Student: The target is a DUF5069 domain-containing protein from a Poribacteria bacterium: MNIRSPYDQLAGCTWFARIVDKIRRDQEGTLGEVYQEYLCNPSATDGLFLYFFDIDSDDLVDKVCEGLTDEELERWFLGLEEATPEMIRDWNNFGVTLGTKGPRARLKFEEALQTIYSGRDDPDVQTFYDLIDWDEGRFPNPKREQYFA

The starting design is a 94-residue minibinder: DDDDDDDEDEEERRLRLLYELLREMVVLVMLVVVLRRNPNLTPAQLAEKAEAIGKEAGLPDPESIERLKEIAQEVRDKGFSSFDAEVDFVLDYV

In silico complex, binder last:
């Protein structure tokens, strides 16, 4: 079972659907070792999402493992104090532009291309979300167009 | 096809390297979130929050922690008008 793209939304948030899929696969025993290491990891993007919206990772894991559907998880998320339209917009803008702004962030993106992804040359790959889609076989992803049109 | 594990191992190796490369950016953005959530922290409280973020993110050396504290104070001193501006600023430190 594939993990959804960083660009896929749950409750209007990029990345969130991906976290939920990782939790479901972990519960099923089908999540790979590195994905397990970074699931809800406080030093990585899952943890940043959870911190951004003031979510306790144990609470989210419990809800997913109890069998809440995507729709039920969306209703729960949108009831959180921090889940405002402004916060969701700020999260999405940050996520979808990572790698395109700031000279140092751009250098990190180019470092990733030259080292981690050497020999995989695609001029349309522009963001860290694109890199994940590319590596996981979803690039080009038409869903990214809604963020850059 | 018995190479499926090798393909998944290589994908996972790349993801691990990508996450390690991103770690510093994530830490810096968490710092911005702390500032946004806590606009009235004293300098000592701000330093304490920055230290906690750095330690949780696995920044064990004192110099990295002190740099994080300095960045946090600088962002507050500059008084940026938006989250996007604060993020753009801190990502220059990566």
């Amino acid at each position: 079972m594939n993990i959804r793209s960083p660009y896929d939304q749950l409750a209007g948030c990029t990345w969130f659907a991906r976290i939920v899929d990782k939790i479901r696969r972990d519960q099923e025993g089908t999540l790979g070792e590195v994905y397990q290491e970074y699931l809800c990891n406080p030093s990585a993007t899952d943890g940043l999402f959870l911190y951004f919206f003031d979510i306790d990772s144990d609470d989210l894991v419990d809800k997913v493992c109890e069998g809440l559907t995507d729709e039920e998880l969306e209703r729960w998320f949108l009831g959180l104090e921090e889940a405002t339209p402004e916060m969701i917009r700020d999260w999405n803008n940050f996520g979808v532009t990572l790698g395109t702004k700031g000279p140092r962030a751009r250098l990190k993106f180019e470092e990733a291309l030259q080292t981690i992804y050497s020999g995989r040359d695609d001029p349309d790959v522009q963001t860290f979300y694109d890199l994940i889609d590319w590596d996981e076989g979803r690039f080009p992803n038409p869903k990214r167009e809604q963020y850059f049109a | 096809d018995d190479d499926d594990d090798d393909d998944e191992d290589e994908e996972e190796r790349r993801l691990r390297l990508l996450y390690e490369l991103l770690r510093e950016m994530v830490v810096l953005v968490m710092l911005v979130v702390v500032l946004r959530r806590n606009p009235n922290l004293t300098p000592a409280q701000l330093a304490e929050k920055a230290e906690a973020i750095g330690k949780e993110a696995g920044l064990p050396d004192p110099e990295s922690i002190e740099r994080l504290k300095e960045i946090a104070q600088e962002v507050r001193d500059k008084g940026f008008s938006s989250f996007d501006a604060e993020v753009d600023f801190v990502l220059d430190y990566v």

How does it sit?

Tutor: Its first helix lies along the target's helices. One end meets the target's Val34 and Tyr35, the middle meets Phe128 and Leu48, and the other end reaches Tyr51 and Phe52. The binder's second and fourth helices add flanking contacts. All structures and binding outcomes here are computed estimates, and none has been measured.

Student: Take glutamine in place of the binder's Val33, phenylalanine in place of Glu56 and alanine in place of Val94. Do they raise, lower or preserve predicted binding?

Tutor: They preserve it, so the start remains the running best. Gln33 still lies against the target's Tyr51 and Phe52 and adds a hydrogen bond to the Phe52 backbone. Phe56 keeps the contact with the target's Pro42, while the smaller Ala94 lets go of its Arg104 and Lys108. Gain and loss may cancel.

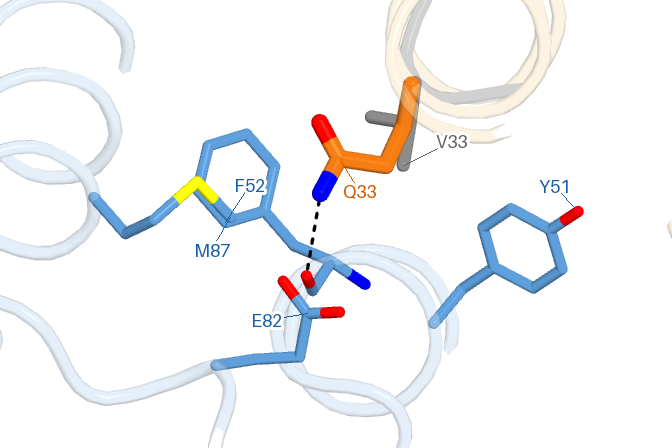
Glutamine in place of Val33 near the target's Tyr51 and Phe52, with the old side chain gray, the new one orange and target residues blue. These views use one predicted model apiece and draw its polar contacts as dashes; the text goes by what most predictions agree on, which may be fewer bonds.

Student: Is tyrosine in place of Arg14, with phenylalanine in place of Leu21, an upgrade?

Tutor: No, a predicted downgrade. Tyr14 still touches the target's Ile116 and Tyr117 but, being uncharged, loses the salt bridge to Asp135. Phe21 trades the target's Glu111, Ala112 and Phe128 for Phe109, perhaps because a rigid ring fits differently from leucine. Either mutation could be responsible.

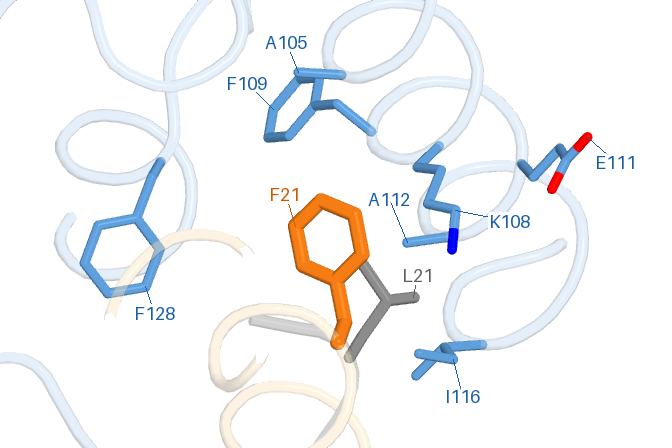
Phenylalanine in place of Leu21, with the target's Lys108, Phe109, Glu111, Ala112 and Phe128.

Student: How does predicted affinity change with aspartate in place of Leu21, tyrosine in place of Val33 and lysine in place of Arg37?

Tutor: It falls sharply. Short, charged Asp21 only grazes the patch that leucine covered. Lys37 pairs with the target's Glu82 but gives up arginine's hydrogen bonds to the backbone of its Tyr51 and Phe52. Tyr33 gains contacts, including the target's Met87 and Glu82, so the other two mutations are likelier causes.

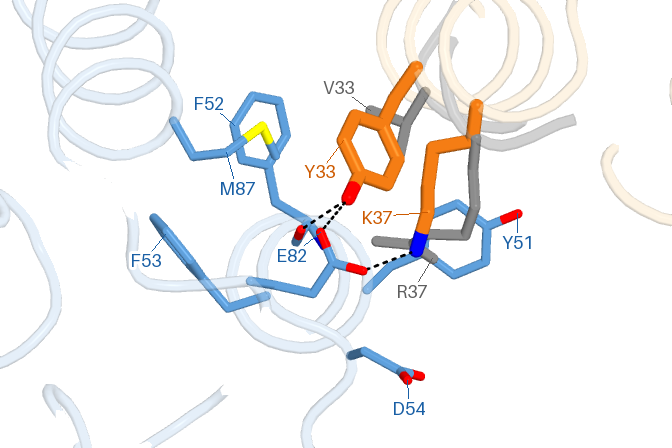
Lysine in place of Arg37 and tyrosine in place of Val33, with the target's Tyr51, Phe52, Asp54, Glu82 and Met87.

Student: Do valine in place of Leu18 and isoleucine in place of Arg36 raise, lower or preserve binding?

Tutor: They are predicted to lower it. Val18 keeps the target's Phe128 and adds Leu131 and Ile132. Ile36, however, has no charge to pair with the target's Asp90 and makes no lasting contact, which may outweigh the added packing.

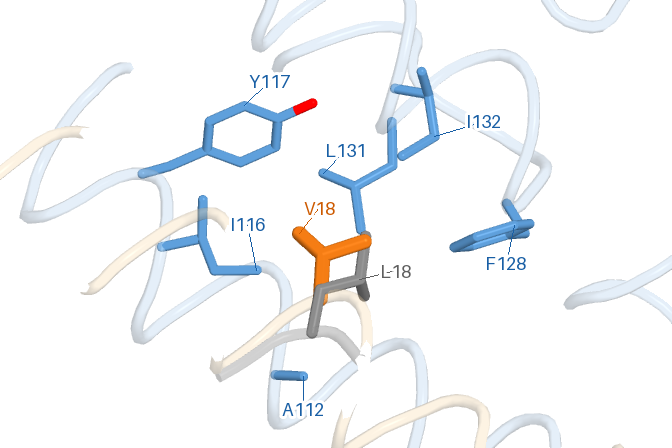
Valine in place of Leu18, with the target's Phe128, Leu131 and Ile132.

Student: Is tyrosine in place of Leu22, with lysine in place of Arg36, an upgrade?

Tutor: No, more of a sidegrade in the predictions. Lys36 stays positive, keeps the bridge to the target's Asp90 and touches Met87. Tyr22 holds the target's Phe128 and reaches Gly99, but the binder's Leu21 and Met25 lose Phe128, so packing seems merely redistributed.

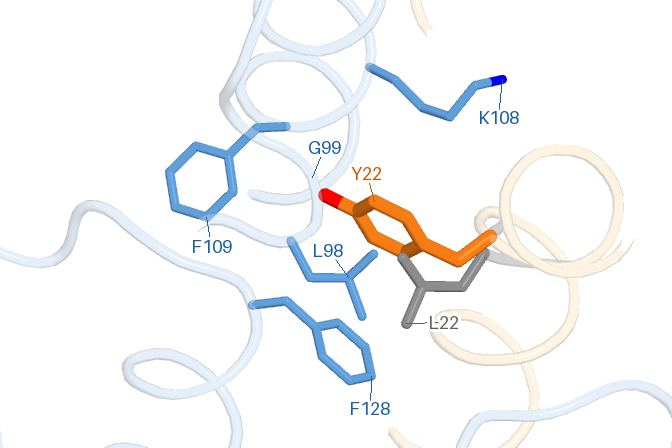
Tyrosine in place of Leu22, with the target's Gly99 and Phe128.

Student: What happens to predicted affinity with isoleucine in place of Val26 and arginine in place of Glu56?

Tutor: It holds steady. Ile26 is slightly larger and meets the same nonpolar target residues, Ala44 and Leu48. Arg56 reverses the charge and leaves the target's Pro42, which suggests that this contact matters little.

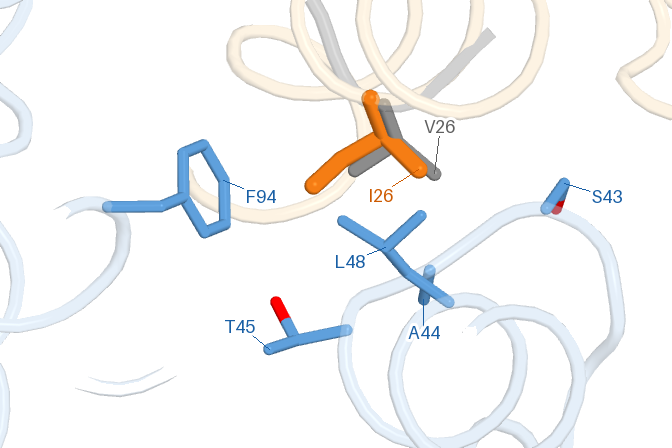
Isoleucine in place of Val26, with the target's Ala44 and Leu48.

Student: With arginine in place of both Glu12 and Glu56, and leucine in place of Arg36, is binding raised, lowered or preserved?

Tutor: Lowered, by prediction. Glu12 accepted hydrogen bonds from the backbone of the target's Glu33 and Val34, which arginine's side chain cannot do. Arg12 forms a salt bridge with Glu33 instead, and leaves Gly32 and Tyr35. Leu36 loses the target's Asp90. Arg56 gains the target's Tyr51 and a hydrogen bond to the Gly47 backbone, apparently too little to compensate.

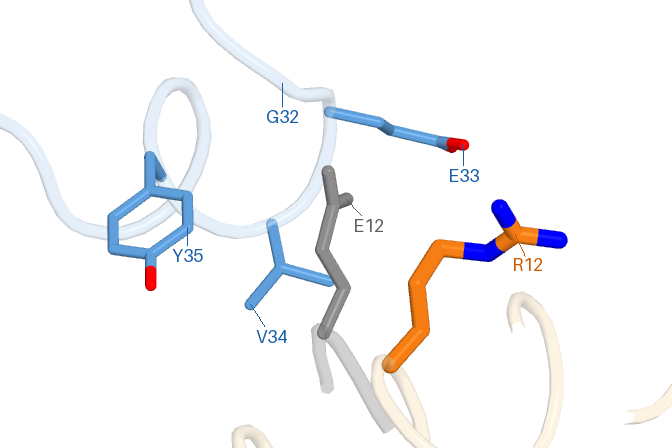
Arginine in place of Glu12, with the target's Gly32, Glu33, Val34 and Tyr35.

Student: Is a variant with serine in place of Glu12, threonine in place of Arg14 and glycine in place of Arg36 an upgrade?

Tutor: No, a computed downgrade. Ser12 retains only the target's Val34, Thr14 touches its Asp135 without a salt bridge, and Gly36 has no side chain to offer Asp90. Each removes a charged side chain and its polar links, and their shares cannot be separated.

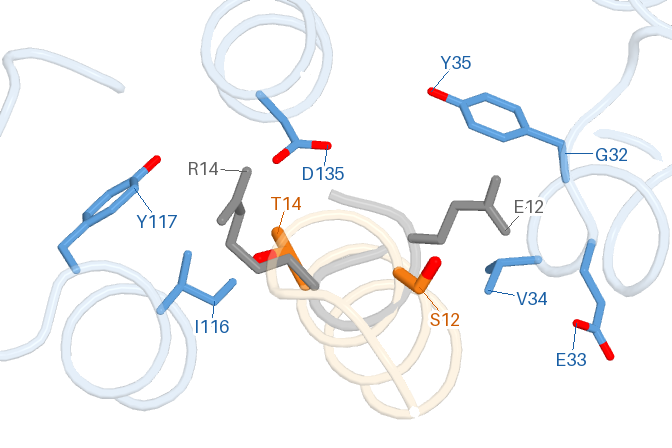
Threonine in place of Arg14 and serine in place of Glu12, with the target's Glu33, Val34, Ile116 and Asp135.

Student: Describe predicted affinity with tyrosine in place of Arg16 and histidine in place of Val26.

Tutor: It falls. Tyr16 keeps the target's Tyr38 but loses Val34 and the salt bridge to Glu37. The more polar His26 stays on the target's Ala44, exchanging Leu48 for a hydrogen bond to Thr45. Either change might account for the drop.

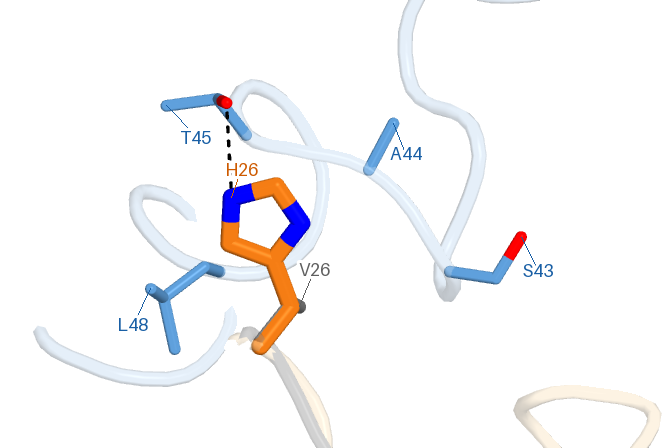
Histidine in place of Val26, with the target's Ala44, Thr45 and Leu48.

Student: Do glutamine in place of Glu20 and tyrosine in place of Val26 raise, lower or preserve binding?

Tutor: They preserve it in the model. Gln20 loses the hydrogen bond to the target's Tyr38, which seems dispensable. Tyr26 makes the same exchange of Leu48 for Thr45 on the target as histidine did. That hints that losing Arg16 hurt the previous variant, although the two rings differ chemically.

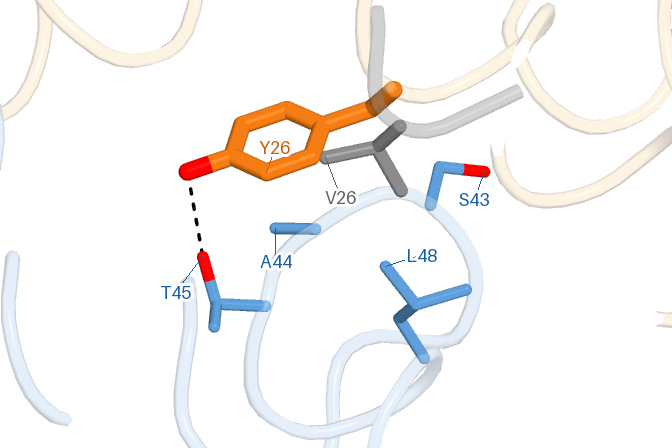
Tyrosine in place of Val26, with the target's Ala44, Thr45 and Leu48.

Student: Is histidine in place of Leu18, with valine in place of Ala57, an upgrade?

Tutor: No, a predicted downgrade. His18 keeps the target's Phe128 and adds Leu131, and Val57 still meets its Ser43, so these contacts don't explain the result. A polar ring may suit that oily patch poorly, and the binder's Glu11 also loses its hydrogen bond to the target's Tyr35.

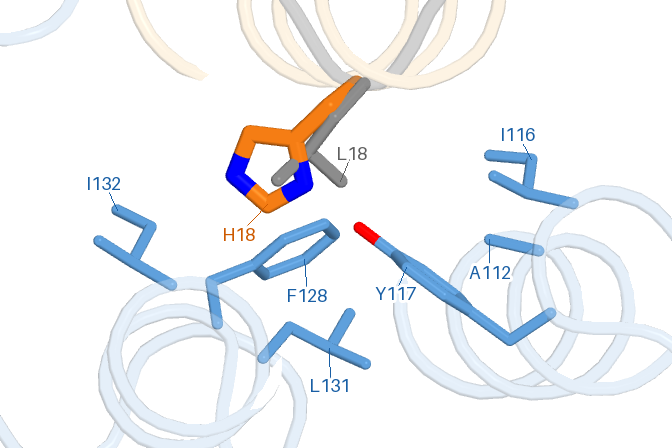
Histidine in place of Leu18, with the target's Phe128 and Leu131.

Student: How does predicted affinity respond to isoleucine in place of both Glu12 and Leu91, with phenylalanine in place of Leu15?

Tutor: It falls. Nonpolar Ile12 cannot hydrogen-bond to the target's backbone and keeps only Val34. Phe15 moves from the target's Tyr35 to Val34 and Asp135, while Ile91 adds its Phe94 alongside Ala105. The cost probably arises around binder positions 12 and 15.

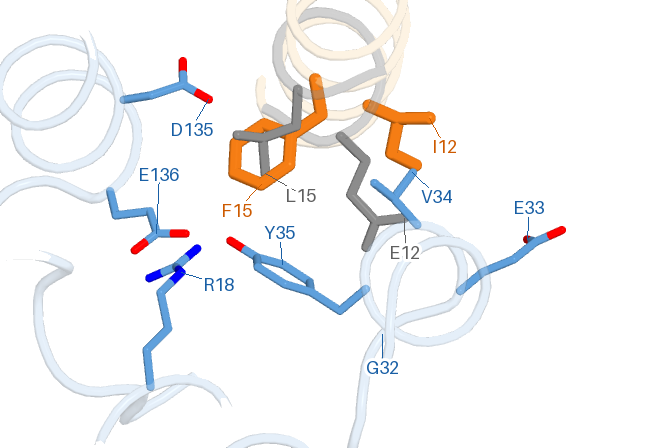
Isoleucine in place of Glu12 and phenylalanine in place of Leu15, with the target's Glu33, Val34, Tyr35 and Asp135.

Student: Do proline in place of Val26 and leucine in place of Arg37 raise, lower or preserve binding?

Tutor: They lower predicted binding greatly, and the binder cannot be placed reliably, so there are no new contacts to read. Proline could disrupt the main helix, and leucine cannot supply arginine's hydrogen bonds to the target's backbone. Both explanations are inferences.

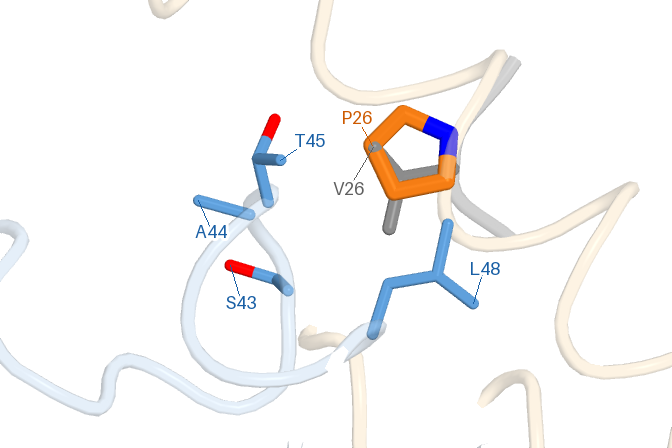
Proline in place of Val26, with the target's Ala44 and Leu48.

Student: Is arginine in place of Leu21, with lysine in place of Arg36 and alanine in place of Glu56, an upgrade?

Tutor: No, a modelled downgrade. Arg21 bridges to the target's Glu111 and hydrogen-bonds to Thr115, but abandons leucine's packing on Lys108, Ala112 and Phe128. Lys36 keeps the target's Asp90 and adds Glu86, while Ala56 leaves its Pro42. Similar changes at 36 and 56 were tolerated earlier, so suspicion falls on Arg21.

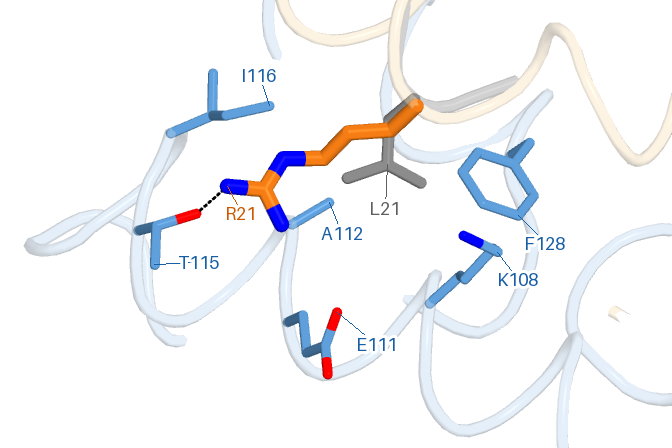
Arginine in place of Leu21, with the target's Lys108, Glu111, Ala112, Thr115 and Phe128.

Student: Describe predicted affinity with phenylalanine in place of Leu15 and tryptophan in place of Tyr19.

Tutor: It falls. Phe15 leaves the target's Tyr35 for Val34 and Tyr38, and Trp19 adds its Ser43 to Tyr38 and Ala44. Meanwhile the binder's Glu12 loses its hydrogen bonds to the target's backbone, so the bulkier rings may displace this end of the helix.

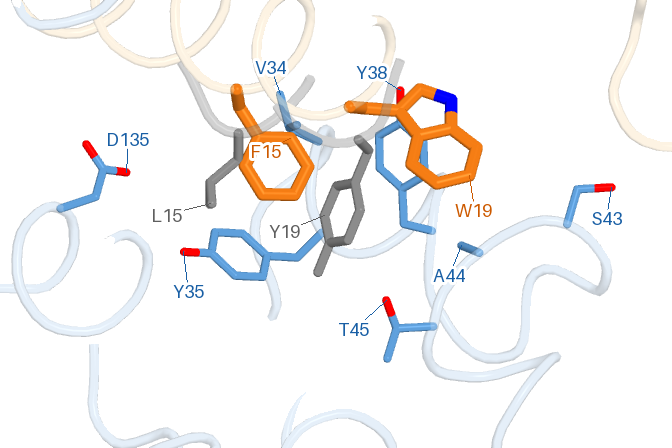
Tryptophan in place of Tyr19 and phenylalanine in place of Leu15, with the target's Val34, Tyr35, Tyr38, Ser43 and Ala44.

Student: Do isoleucine in place of Val26, valine in place of Leu31 and phenylalanine in place of Leu91 raise, lower or preserve binding?

Tutor: They raise predicted binding, and this variant becomes the running best. In the fourth helix, leucine touched only the target's Ala105. Phe91 also covers its nonpolar Phe94 and Leu98, and makes a backbone-to-backbone hydrogen bond with Arg104. Ile26 keeps valine's partners, and position 31 has no lasting target contact before or after. The broad ring is the likeliest contributor, though no variant isolates it.

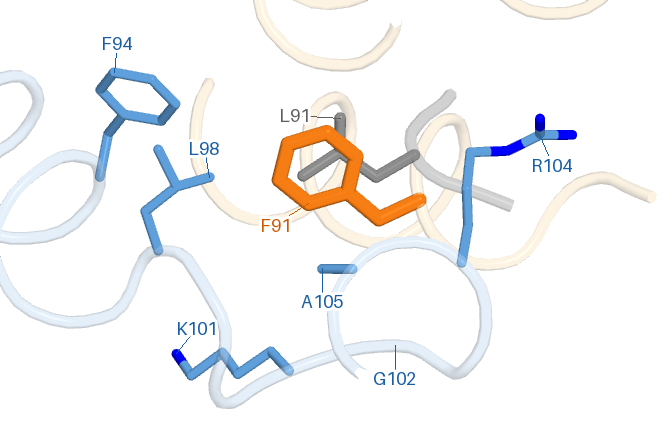
Phenylalanine in place of Leu91, with the target's Phe94, Leu98, Arg104 and Ala105.

Student: On that running best, is alanine in place of Met30, with leucine in place of Val34, an upgrade?

Tutor: Yes, a predicted upgrade, and both mutations are carried forward. Ala30 gives up the target's Leu48 but keeps Tyr51, which Leu34 touches as valine did. Elsewhere the binder's Arg23 gains the target's Ser43. The contacts don't clearly explain the gain, though a smaller side chain beside a longer one may fit better around the target's Tyr51.

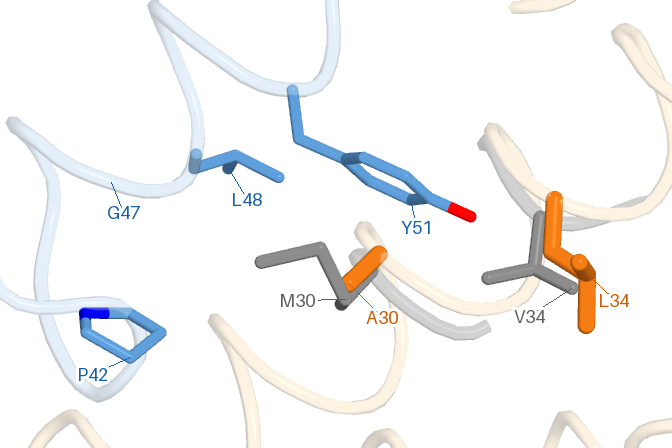
Alanine in place of Met30 and leucine in place of Val34, with the target's Leu48 and Tyr51.

Student: What does predicted affinity do with threonine in place of Ser82 and glutamate in place of Asp92?

Tutor: It holds steady, so neither is kept. Binder position 82, in a loop, has no lasting target contact either way. The longer Glu92 rests on the target's Pro103, which aspartate only brushed, apparently to little effect.

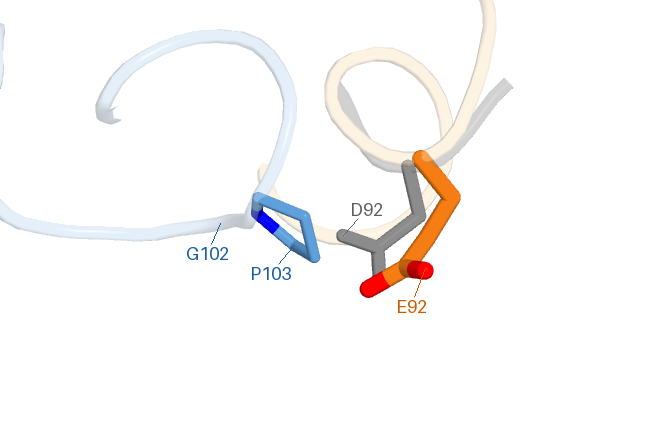
Glutamate in place of Asp92, with the target's Gly102 and Pro103.

Student: Which design is best overall?

Tutor: The one carrying Ile26, Ala30, Val31, Leu34 and Phe91, which outranks the start and has a confidently predicted interface: DDDDDDDEDEEERRLRLLYELLREMIVLVAVVVLLRRNPNLTPAQLAEKAEAIGKEAGLPDPESIERLKEIAQEVRDKGFSSFDAEVDFVFDYV

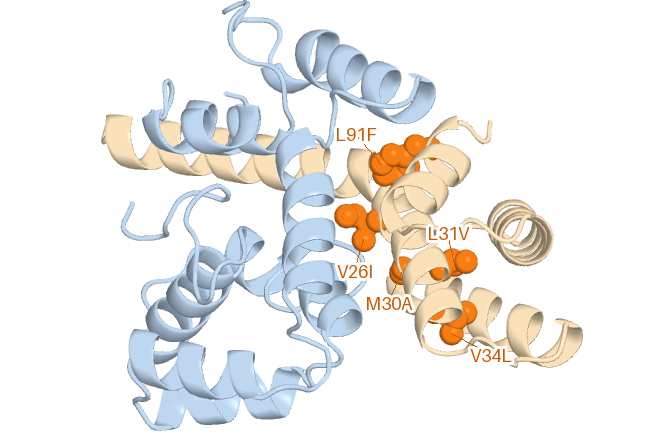
The whole final complex, with the target pale blue, the binder pale orange and side chains that differ from the start as orange spheres.

Student: What does this target want from a binder?

Tutor: The predictions favor a long helix with a nonpolar middle and charged anchors toward its ends, though mutations always came in groups, so single assignments are inferences. The binder's Glu12 holds the target's backbone at Glu33 and Val34. Its Arg14 and Arg16 pair with the target's Asp135 and Glu37, arginine or lysine at 36 pairs with Asp90, and Arg37 reaches the Tyr51 backbone and Asp54.

For packing, they favor leucine at binder positions 15, 18 and 21, the latter two against the target's Phe128. Isoleucine suits 26, alanine at 30 with leucine at 34 suits the target's Tyr51, and phenylalanine at 91 suits its Leu98 and Ala105. Binder positions 20 and 56 appear tolerant.

They argue against stripping the anchors' charges, putting charged or aromatic side chains at 21, crowding 15 and 19 with larger rings, or placing proline in the main helix. Both of the steepest predicted drops involve replacing Arg37, so it is safest left alone.